Mutating a minibinder against a Rhodospirillaceae thioesterase

The target is a thioesterase from Rhodospirillaceae: MPKQSIDRREAYPFFLPIQMRWGDLDPFHHVNNVTYYRYFELIVVTFLAERAGLDLLDSPLRTFAAETRCLFTKALDFGRSGPAGSFLDGGFCVDHLGRTSVTYGLALFAPDDNEAAAQGHWTHVFVDRDTARPVPIPEAVRAVFAETRRR

The starting binder has 68 residues: SFADVFVWFDKDGELRVKAKNAKEYKNEHGITVFEFKDGSKIFVKTWKNKDGYWELHLATDEKLVLDN

The two are predicted to dock like this:
């Protein structure tokens, strides 16, 4: 049986620096209370807007997330000492590109760590905003996805 | 939305999952459900795999979690 592979930074062609904020912590849990899925969503939305030219807030298209799977290998935290430990690198790639659907590979890396602290897959289906029917991925967006595959 | 799901390791190293503004319960199949005010649901499965890493599966359809 193959051993579970922890993703390395080199597998990812796109990175978004993510500043962790004090609001990402629960005041009663003053260590290690990180909202991983909010970070993953930020990576995806940012990539679509900035690299694929698709602003989902002002588009006739929407994405529907049917499921995600994630592997967690180490805690992410930042201490009370400030922003030096508060940045993460959010990795993004395309693992599968279908006609109406795409599966992203996503990962979070702590500073100076080449192995992912969290990694996962996130499947989106492109749908018409008004009808919710699946639609083909726009060709310009598809081209960007095709250039952004896992290395 | 999956972005409403809050995931962390507690002080004992256990993976914890919750959702803000959602009712949490186990359904008839023993699957954990987060139900939001608009009636939408997220089905949740967590486990520690044979290599000792925590895995999390979130889905909007229970069948996707049951087939895991």
């Amino acid at each position: 049986m193959p051993k579970q592979s922890i993703d390395r930074r080199e597998a990812y062609p796109f990175f978004l620096p993510i500043q962790m904020r004090w609001g990402d912590l629960d005041p009663f849990h003053h260590v290690n209370n990180v909202t991983y899925y909010r970070y993953f969503e930020l990576i995806v939305v940012t990539f679509l807007a900035e690299r694929a030219g698709l602003d989902l807030l002002d588009s006739p298209l929407r994405t529907f997330a049917a499921e995600t799977r994630c592997l967690f290998t180490k805690a992410l935290d930042f201490g009370r000492s400030g922003p030096a430990g508060s940045f993460l690198d959010g990795g993004f790639c395309v693992d599968h590109l279908g006609r109406t659907s795409v599966t992203y590979g996503l990962a979070l890396f702590a500073p100076d760590d080449n192995e992912a602290a969290a990694q996962g897959h996130w499947t989106h289906v492109f749908v018409d905003r008004d009808t919710a029917r699946p639609v083909p991925i726009p060709e310009a967006v598809r081209a960007v996805f095709a250039e952004t595959r896992r290395r | 939305s999956f972005a409403d799901v809050f995931v962390w390791f507690d002080k004992d190293g256990e993976l914890r999952v919750k959702a803000k503004n959602a009712k949490e319960y186990k359904n008839e199949h023993g699957i954990t459900v987060f139900e939001f005010k608009d009636g939408s649901k997220i089905f949740v499965k967590t486990w520690k795999n044979k290599d000792g890493y925590w895995e999390l599966h979130l889905a909007t359809d229970e069948k996707l979690v049951l087939d895991n």

The site centers on the target strand from F64 to F72, flanked by helical Y36, Y37, R38 and E41 and nearby W122. The binder's sixth strand pairs with that strand through backbone hydrogen bonds, while its first strand lies against target T35, Y36, Y37 and F72. Every structure and outcome here is a computational prediction, with nothing measured in the lab. Each mutant is compared with the parent sequence, meaning the best binder so far.

We begin with V5I and V7L in the first strand. V5 grazes target T35 and Y37, and V7 rests on Y36, Y37 and F72. Their predicted effect is to leave binding about as it is. I5 brushes target V34, while L7 keeps the aromatic contacts and adds a backbone hydrogen bond to N33. Slightly larger aliphatic residues seem tolerated, but the parent stays.

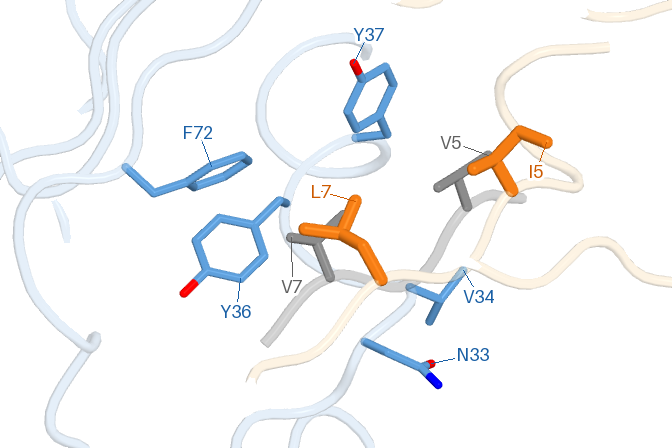
V7L and V5I near target N33, V34, Y36, Y37 and F72, with old side chains gray, new ones orange and target residues blue. Each close-up shows one of several predicted models, with close polar atoms joined by dashes; the discussion ignores those that don't recur across predictions.

K50F and N68L alter loop residues: K50 skims target M1, and N68 hydrogen-bonds to target R69. In summary, the prediction is a setback. Neither replacement keeps a steady contact. Leucine cannot make that side-chain hydrogen bond, which may be part of the cost.

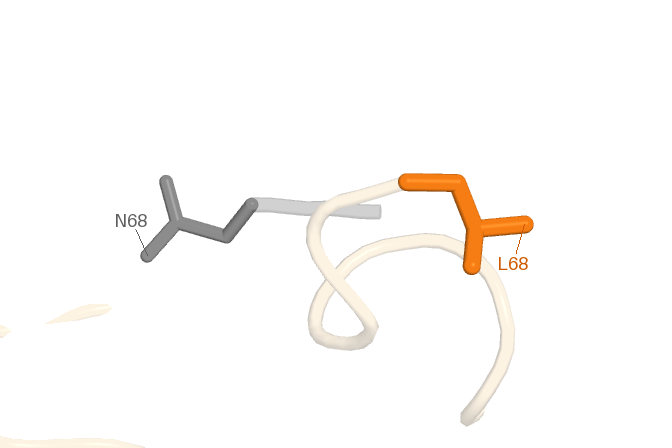
N68L, with the old binder laid onto the new pose and no target residue close enough to draw.

Next are F6H and T46V. F6 leans on target T35, while T46 has no stable contact. Following these mutations, the binder is predicted to bind more strongly, and it becomes the parent. H6 still meets T35, V46 stays off the target, and binder L58 gains packing against target T68. Histidine may suit the polar threonine better, or valine may favor the binder's fifth strand; the two are not separated.

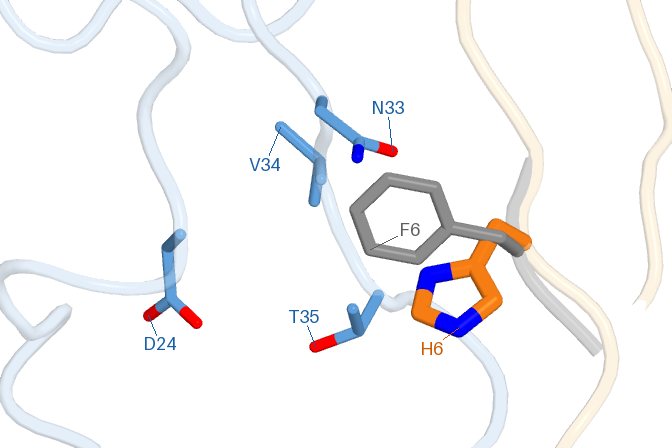
F6H beside target D24, N33, V34 and T35.

F2M, E28K and L56A come together. F2 covers target Y37, A65 through T68 and W122, and E28 makes no contact. L56 sits against target Y37 and F72, its backbone bonded to C70. The computed verdict is an improved binder, and all three are carried forward. M2 retains target A65, E67, T68 and W122, K28 makes no contact, and A56 keeps only the backbone bond. Binder A59 picks up target E67, while L58 loses its packing on T68. Less bulk might let the paired strands settle, though the contacts do not explain the gain.

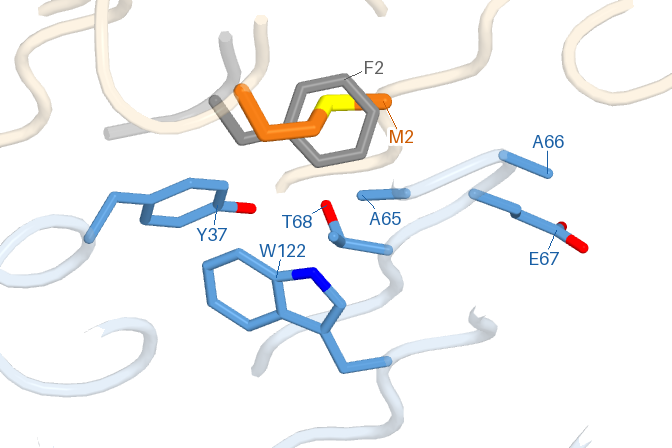
F2M among target Y37, A65, A66, E67, T68 and W122.

Now consider A3D, V7K and K18G. A3 touches target E41, V7 meets Y37 and F72 with a backbone bond to Y36, and K18 is off the interface. Carrying these, the binder is predicted to form a far weaker interaction than the parent. The pose shifts, none of the new residues holds the target, and binder M2 and F9 lose contacts too. An acid beside E41, a charge on the aromatic patch and a flexible glycine in a strand could each contribute.

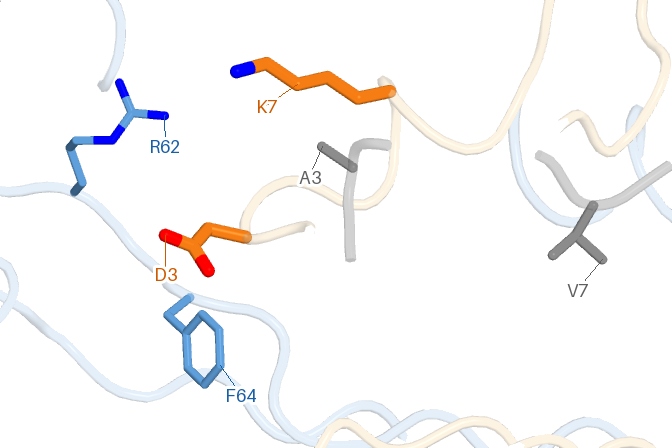
V7K and A3D, with the old binder laid onto the new pose and target R62 and F64 drawn.

In W8T and K18I, the tryptophan only brushes target N33, V34 and Y36, and the lysine has no partner. Binding is predicted to stay much the same, so the parent stands. T8 hydrogen-bonds to the backbone of target V34, I18 makes no contact, and binder A3 slips off E41. The large ring at position 8 appears dispensable.

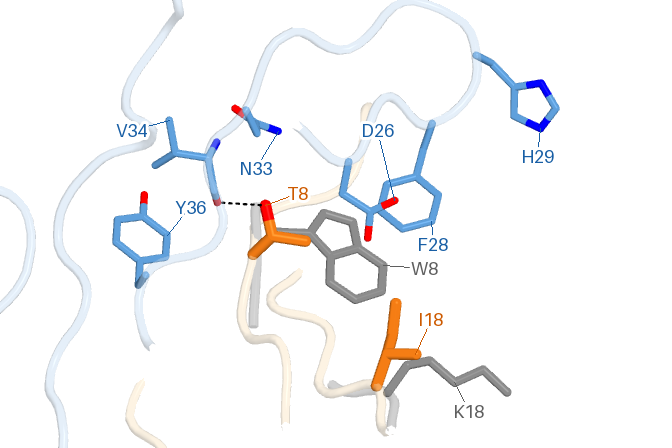
W8T and K18I, with target D26, F28, H29, N33, V34 and Y36.

The next mutant combines F9L, D51E and A59L. F9 nestles among target Y36, F72, K74 and A75, D51 grazes K3 and Q4, and A59 touches E67. The prediction amounts to a large setback. L9 contacts target F72, T73 and K74, E51 meets Q4, and L59 stays on E67, which binder L64 now loses. The larger L59 may displace L64, but these modest changes hardly explain so large a drop.

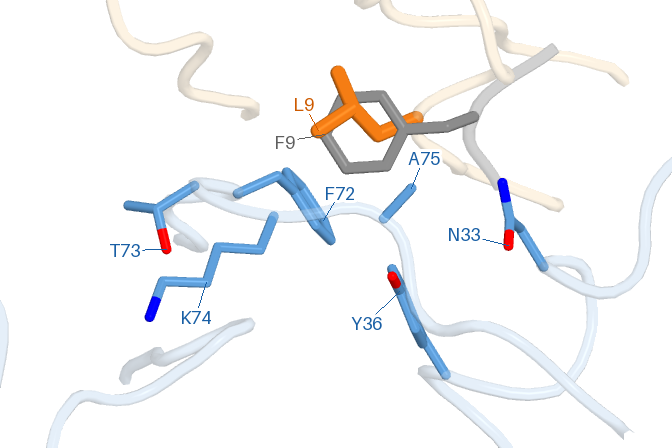
F9L with target N33, Y36, F72, T73, K74 and A75.

F9L appears again, with L58M and L64R. F9 starts from the same contacts, L58 touches target Y37 and bonds to the T68 backbone, and L64 lies against E67. After these mutations, predicted binding is about as strong as before, and the parent stays. L9 contacts target F72 through A75, M58 keeps the leucine's contacts, and R64 forms a salt bridge with E67. This points toward D51E or A59L for the previous drop, unless the new mutations are offsetting a cost of F9L.

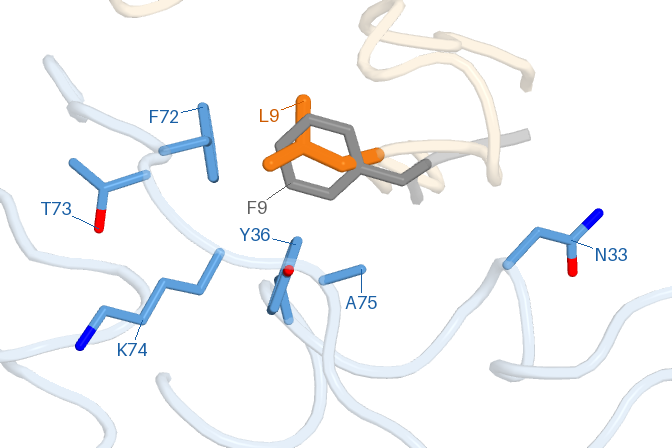
F9L beside target N33, Y36 and F72 through A75.

Then come H6E and V65L. H6 rests on target T35, and V65, in the binder's helix, has no steady contact. The modelled verdict is an improved binder, which becomes the parent. E6 keeps T35 and forms a salt bridge with target R38, while binder V5 gains Y37. L65 stays clear of the target. The charge pair is an appealing explanation, though leucine's preference for helices may help too.

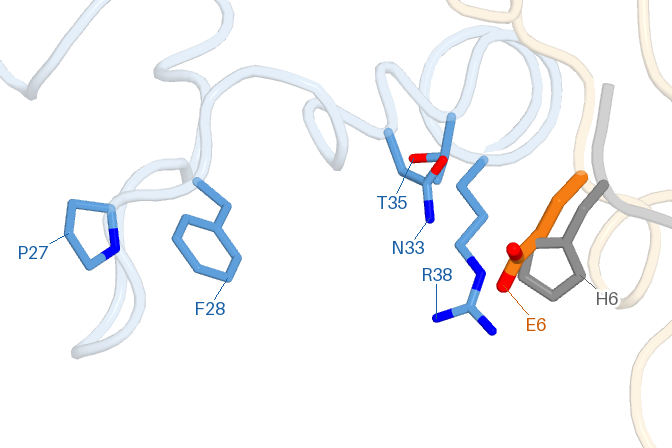
H6E near target P27, F28, N33, T35 and R38.

F9Y and L58F change the ring that contacts target Y36, F72, K74 and A75, and the leucine whose backbone bonds to T68. With them, the predicted interaction is weaker than the parent's. Y9 hydrogen-bonds to the target F72 backbone but gives up packing against Y36 and F72, and F58 reaches Y37. Binder E6 loses its salt bridge, V7 its bond to Y36, and M2 its contact with E67. Either substitution may be nudging the first strand out of place.

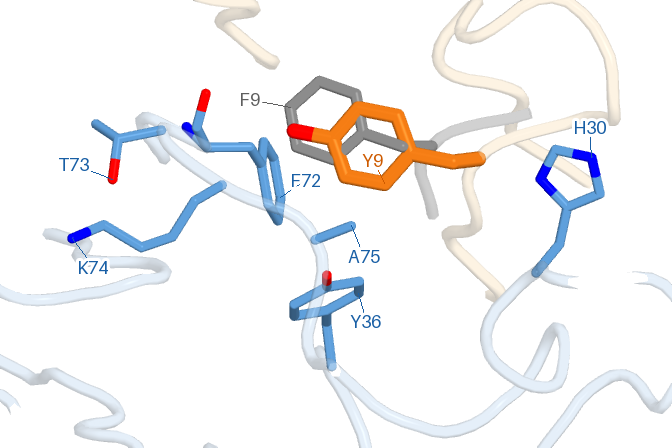
F9Y with target H30, Y36, F72, T73, K74 and A75.

A3W and F9V replace an alanine just within reach of target E41 and that same phenylalanine beside Y36 and F72. What they do to predicted binding is weaken it. W3 spreads over target Y37, F40, E41 and W122, but V9 has no steady contact, binder V5 loses Y37, and E6 loses T35 and R38. Valine is probably too short, and the tryptophan may pry the strand away.

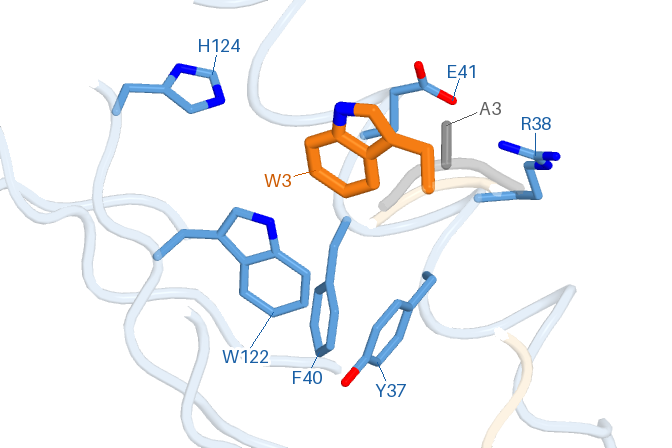
A3W among target Y37, R38, F40, E41, W122 and H124.

A3Y and A56V enlarge two alanines: A3, skimming target E41, and A56, backbone-bonded to C70. The computed result is a setback. Y3 lies against target E41 and W122 and hydrogen-bonds to W122 and H124, while V56 keeps the backbone bond and reaches F72. However, binder A59 loses E67 and T60 loses target F64. The added bulk seems to win local contacts at the expense of the sixth strand's far end.

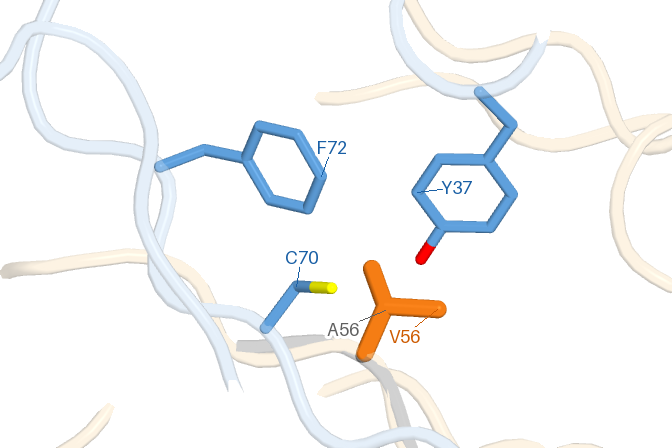
A56V beside target Y37, C70 and F72.

Next, M2F restores the starting residue alongside L64E. M2 contacts target A65, E67, T68 and W122, and L64 touches E67. Following this pair, the binder is predicted to bind more weakly. F2 keeps those contacts and adds A66, but E64 puts a negative charge beside target E67. Binder A59 also loses E67, and V7 its bond to Y36. Repulsion is plausible, since arginine at 64 is tolerated, though the phenylalanine may share the blame.

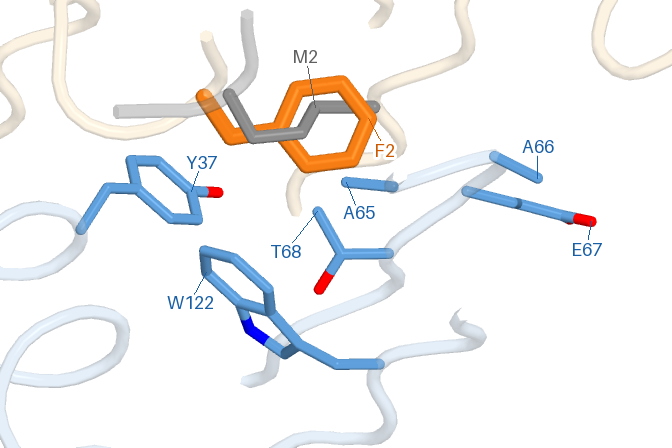
M2F among target Y37, A65 through T68 and W122.

E6H and L15F replace the glutamate that meets target T35 and R38 and a leucine resting on F72. The predicted verdict is an impaired binder. H6 keeps T35 and F15 keeps F72. The salt bridge from position 6 disappears, although binder D4 now pairs with R38, and V7 loses its bond to Y36. This fits a preference for glutamate at 6, but crowding by F15 cannot be excluded.

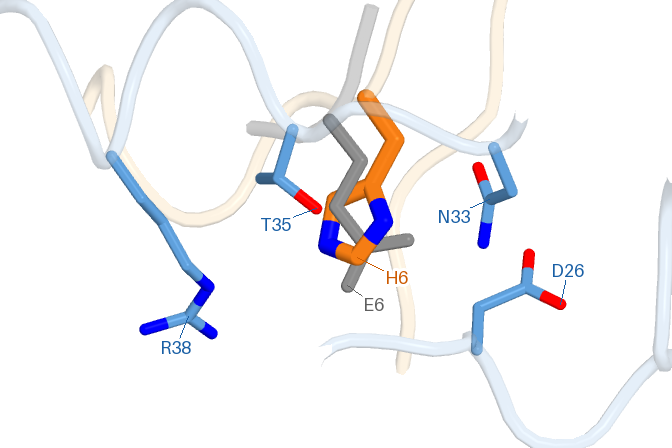
E6H near target D26, N33, T35 and R38.

With N49K and L64Q, the old asparagine grazes target Q4 and L71, and the leucine touches E67. This mutant's predicted interaction roughly matches the parent's, and the parent is kept. K49 lies against target L71, binder E55 shifts its packing from L71 to R69, and Q64 still meets E67. Position 64 apparently accepts a neutral polar side chain.

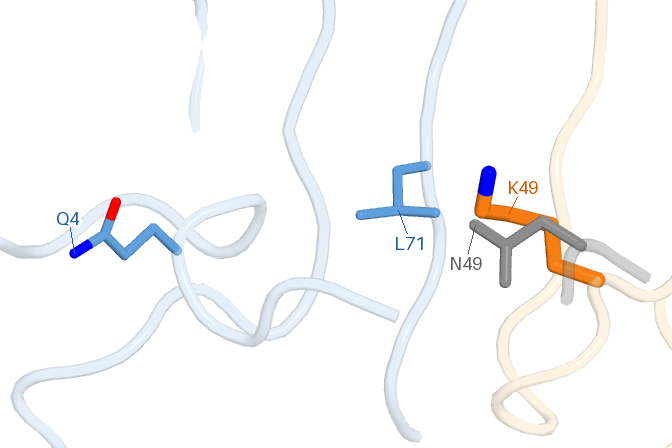
N49K beside target Q4 and L71.

K20E and A56W act on a lysine close to the like charge of target R38 and the alanine bonded to the C70 backbone. Their predicted effect is to weaken binding. E20 finds no partner. W56 keeps the backbone bond, contacts target N33, Y37, R69, C70 and F72, and hydrogen-bonds to T68. Yet binder V5 loses Y37 and E6 loses T35 and R38, suggesting that the indole wedges the first strand away.

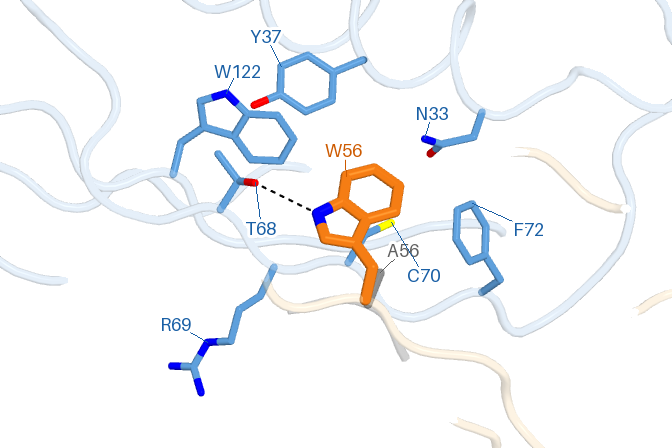
A56W among target N33, Y37, T68, R69, C70, F72 and W122.

The best design overall is the H6E and V65L mutant: SMADVEVWFDKDGELRVKAKNAKEYKNKHGITVFEFKDGSKIFVKVWKNKDGYWEAHLATDEKLLLDN

It differs from the start by F2M, F6E, E28K, T46V, L56A and V65L. It is predicted to bind far better, with a confidently modelled interface.

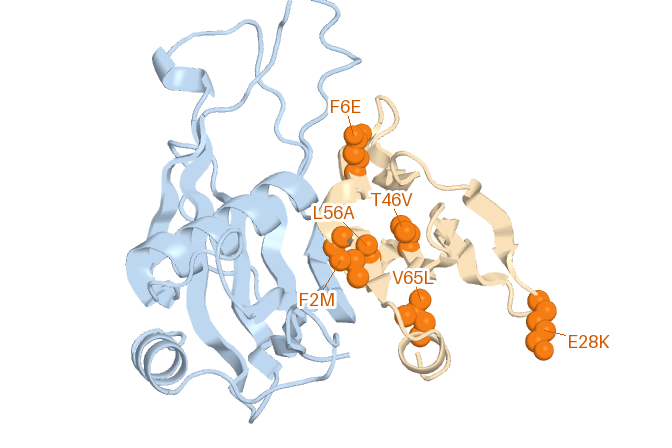
The final complex, with the target pale blue, the binder pale orange and side chains that differ from the start as orange spheres.

The predictions favor a binder that pairs with the target's strand, with W54, A56, L58 and T60 bonding to the backbones of target F72, C70, T68 and A66. Binder V5, V7, F9 and L15 supply hydrophobic cover for target Y36, Y37 and F72, while M2 reaches W122 and Y53 covers I6, L71 and T73. Position 7 suits valine or leucine, and position 9 suits phenylalanine or perhaps leucine. Polar partners complete the fit: binder E6 for target R38, E55 for R69 and H57 for E67.

Because mutations come in groups, preferences at single positions remain inferences. The predictions favor keeping binder positions 3, 56 and probably 59 small. They argue against a charge at 7, and against acids at 3 and 64, which face target glutamates. Above all, they discourage bulky additions that gain contacts of their own while loosening the binder's first or sixth strand from the target.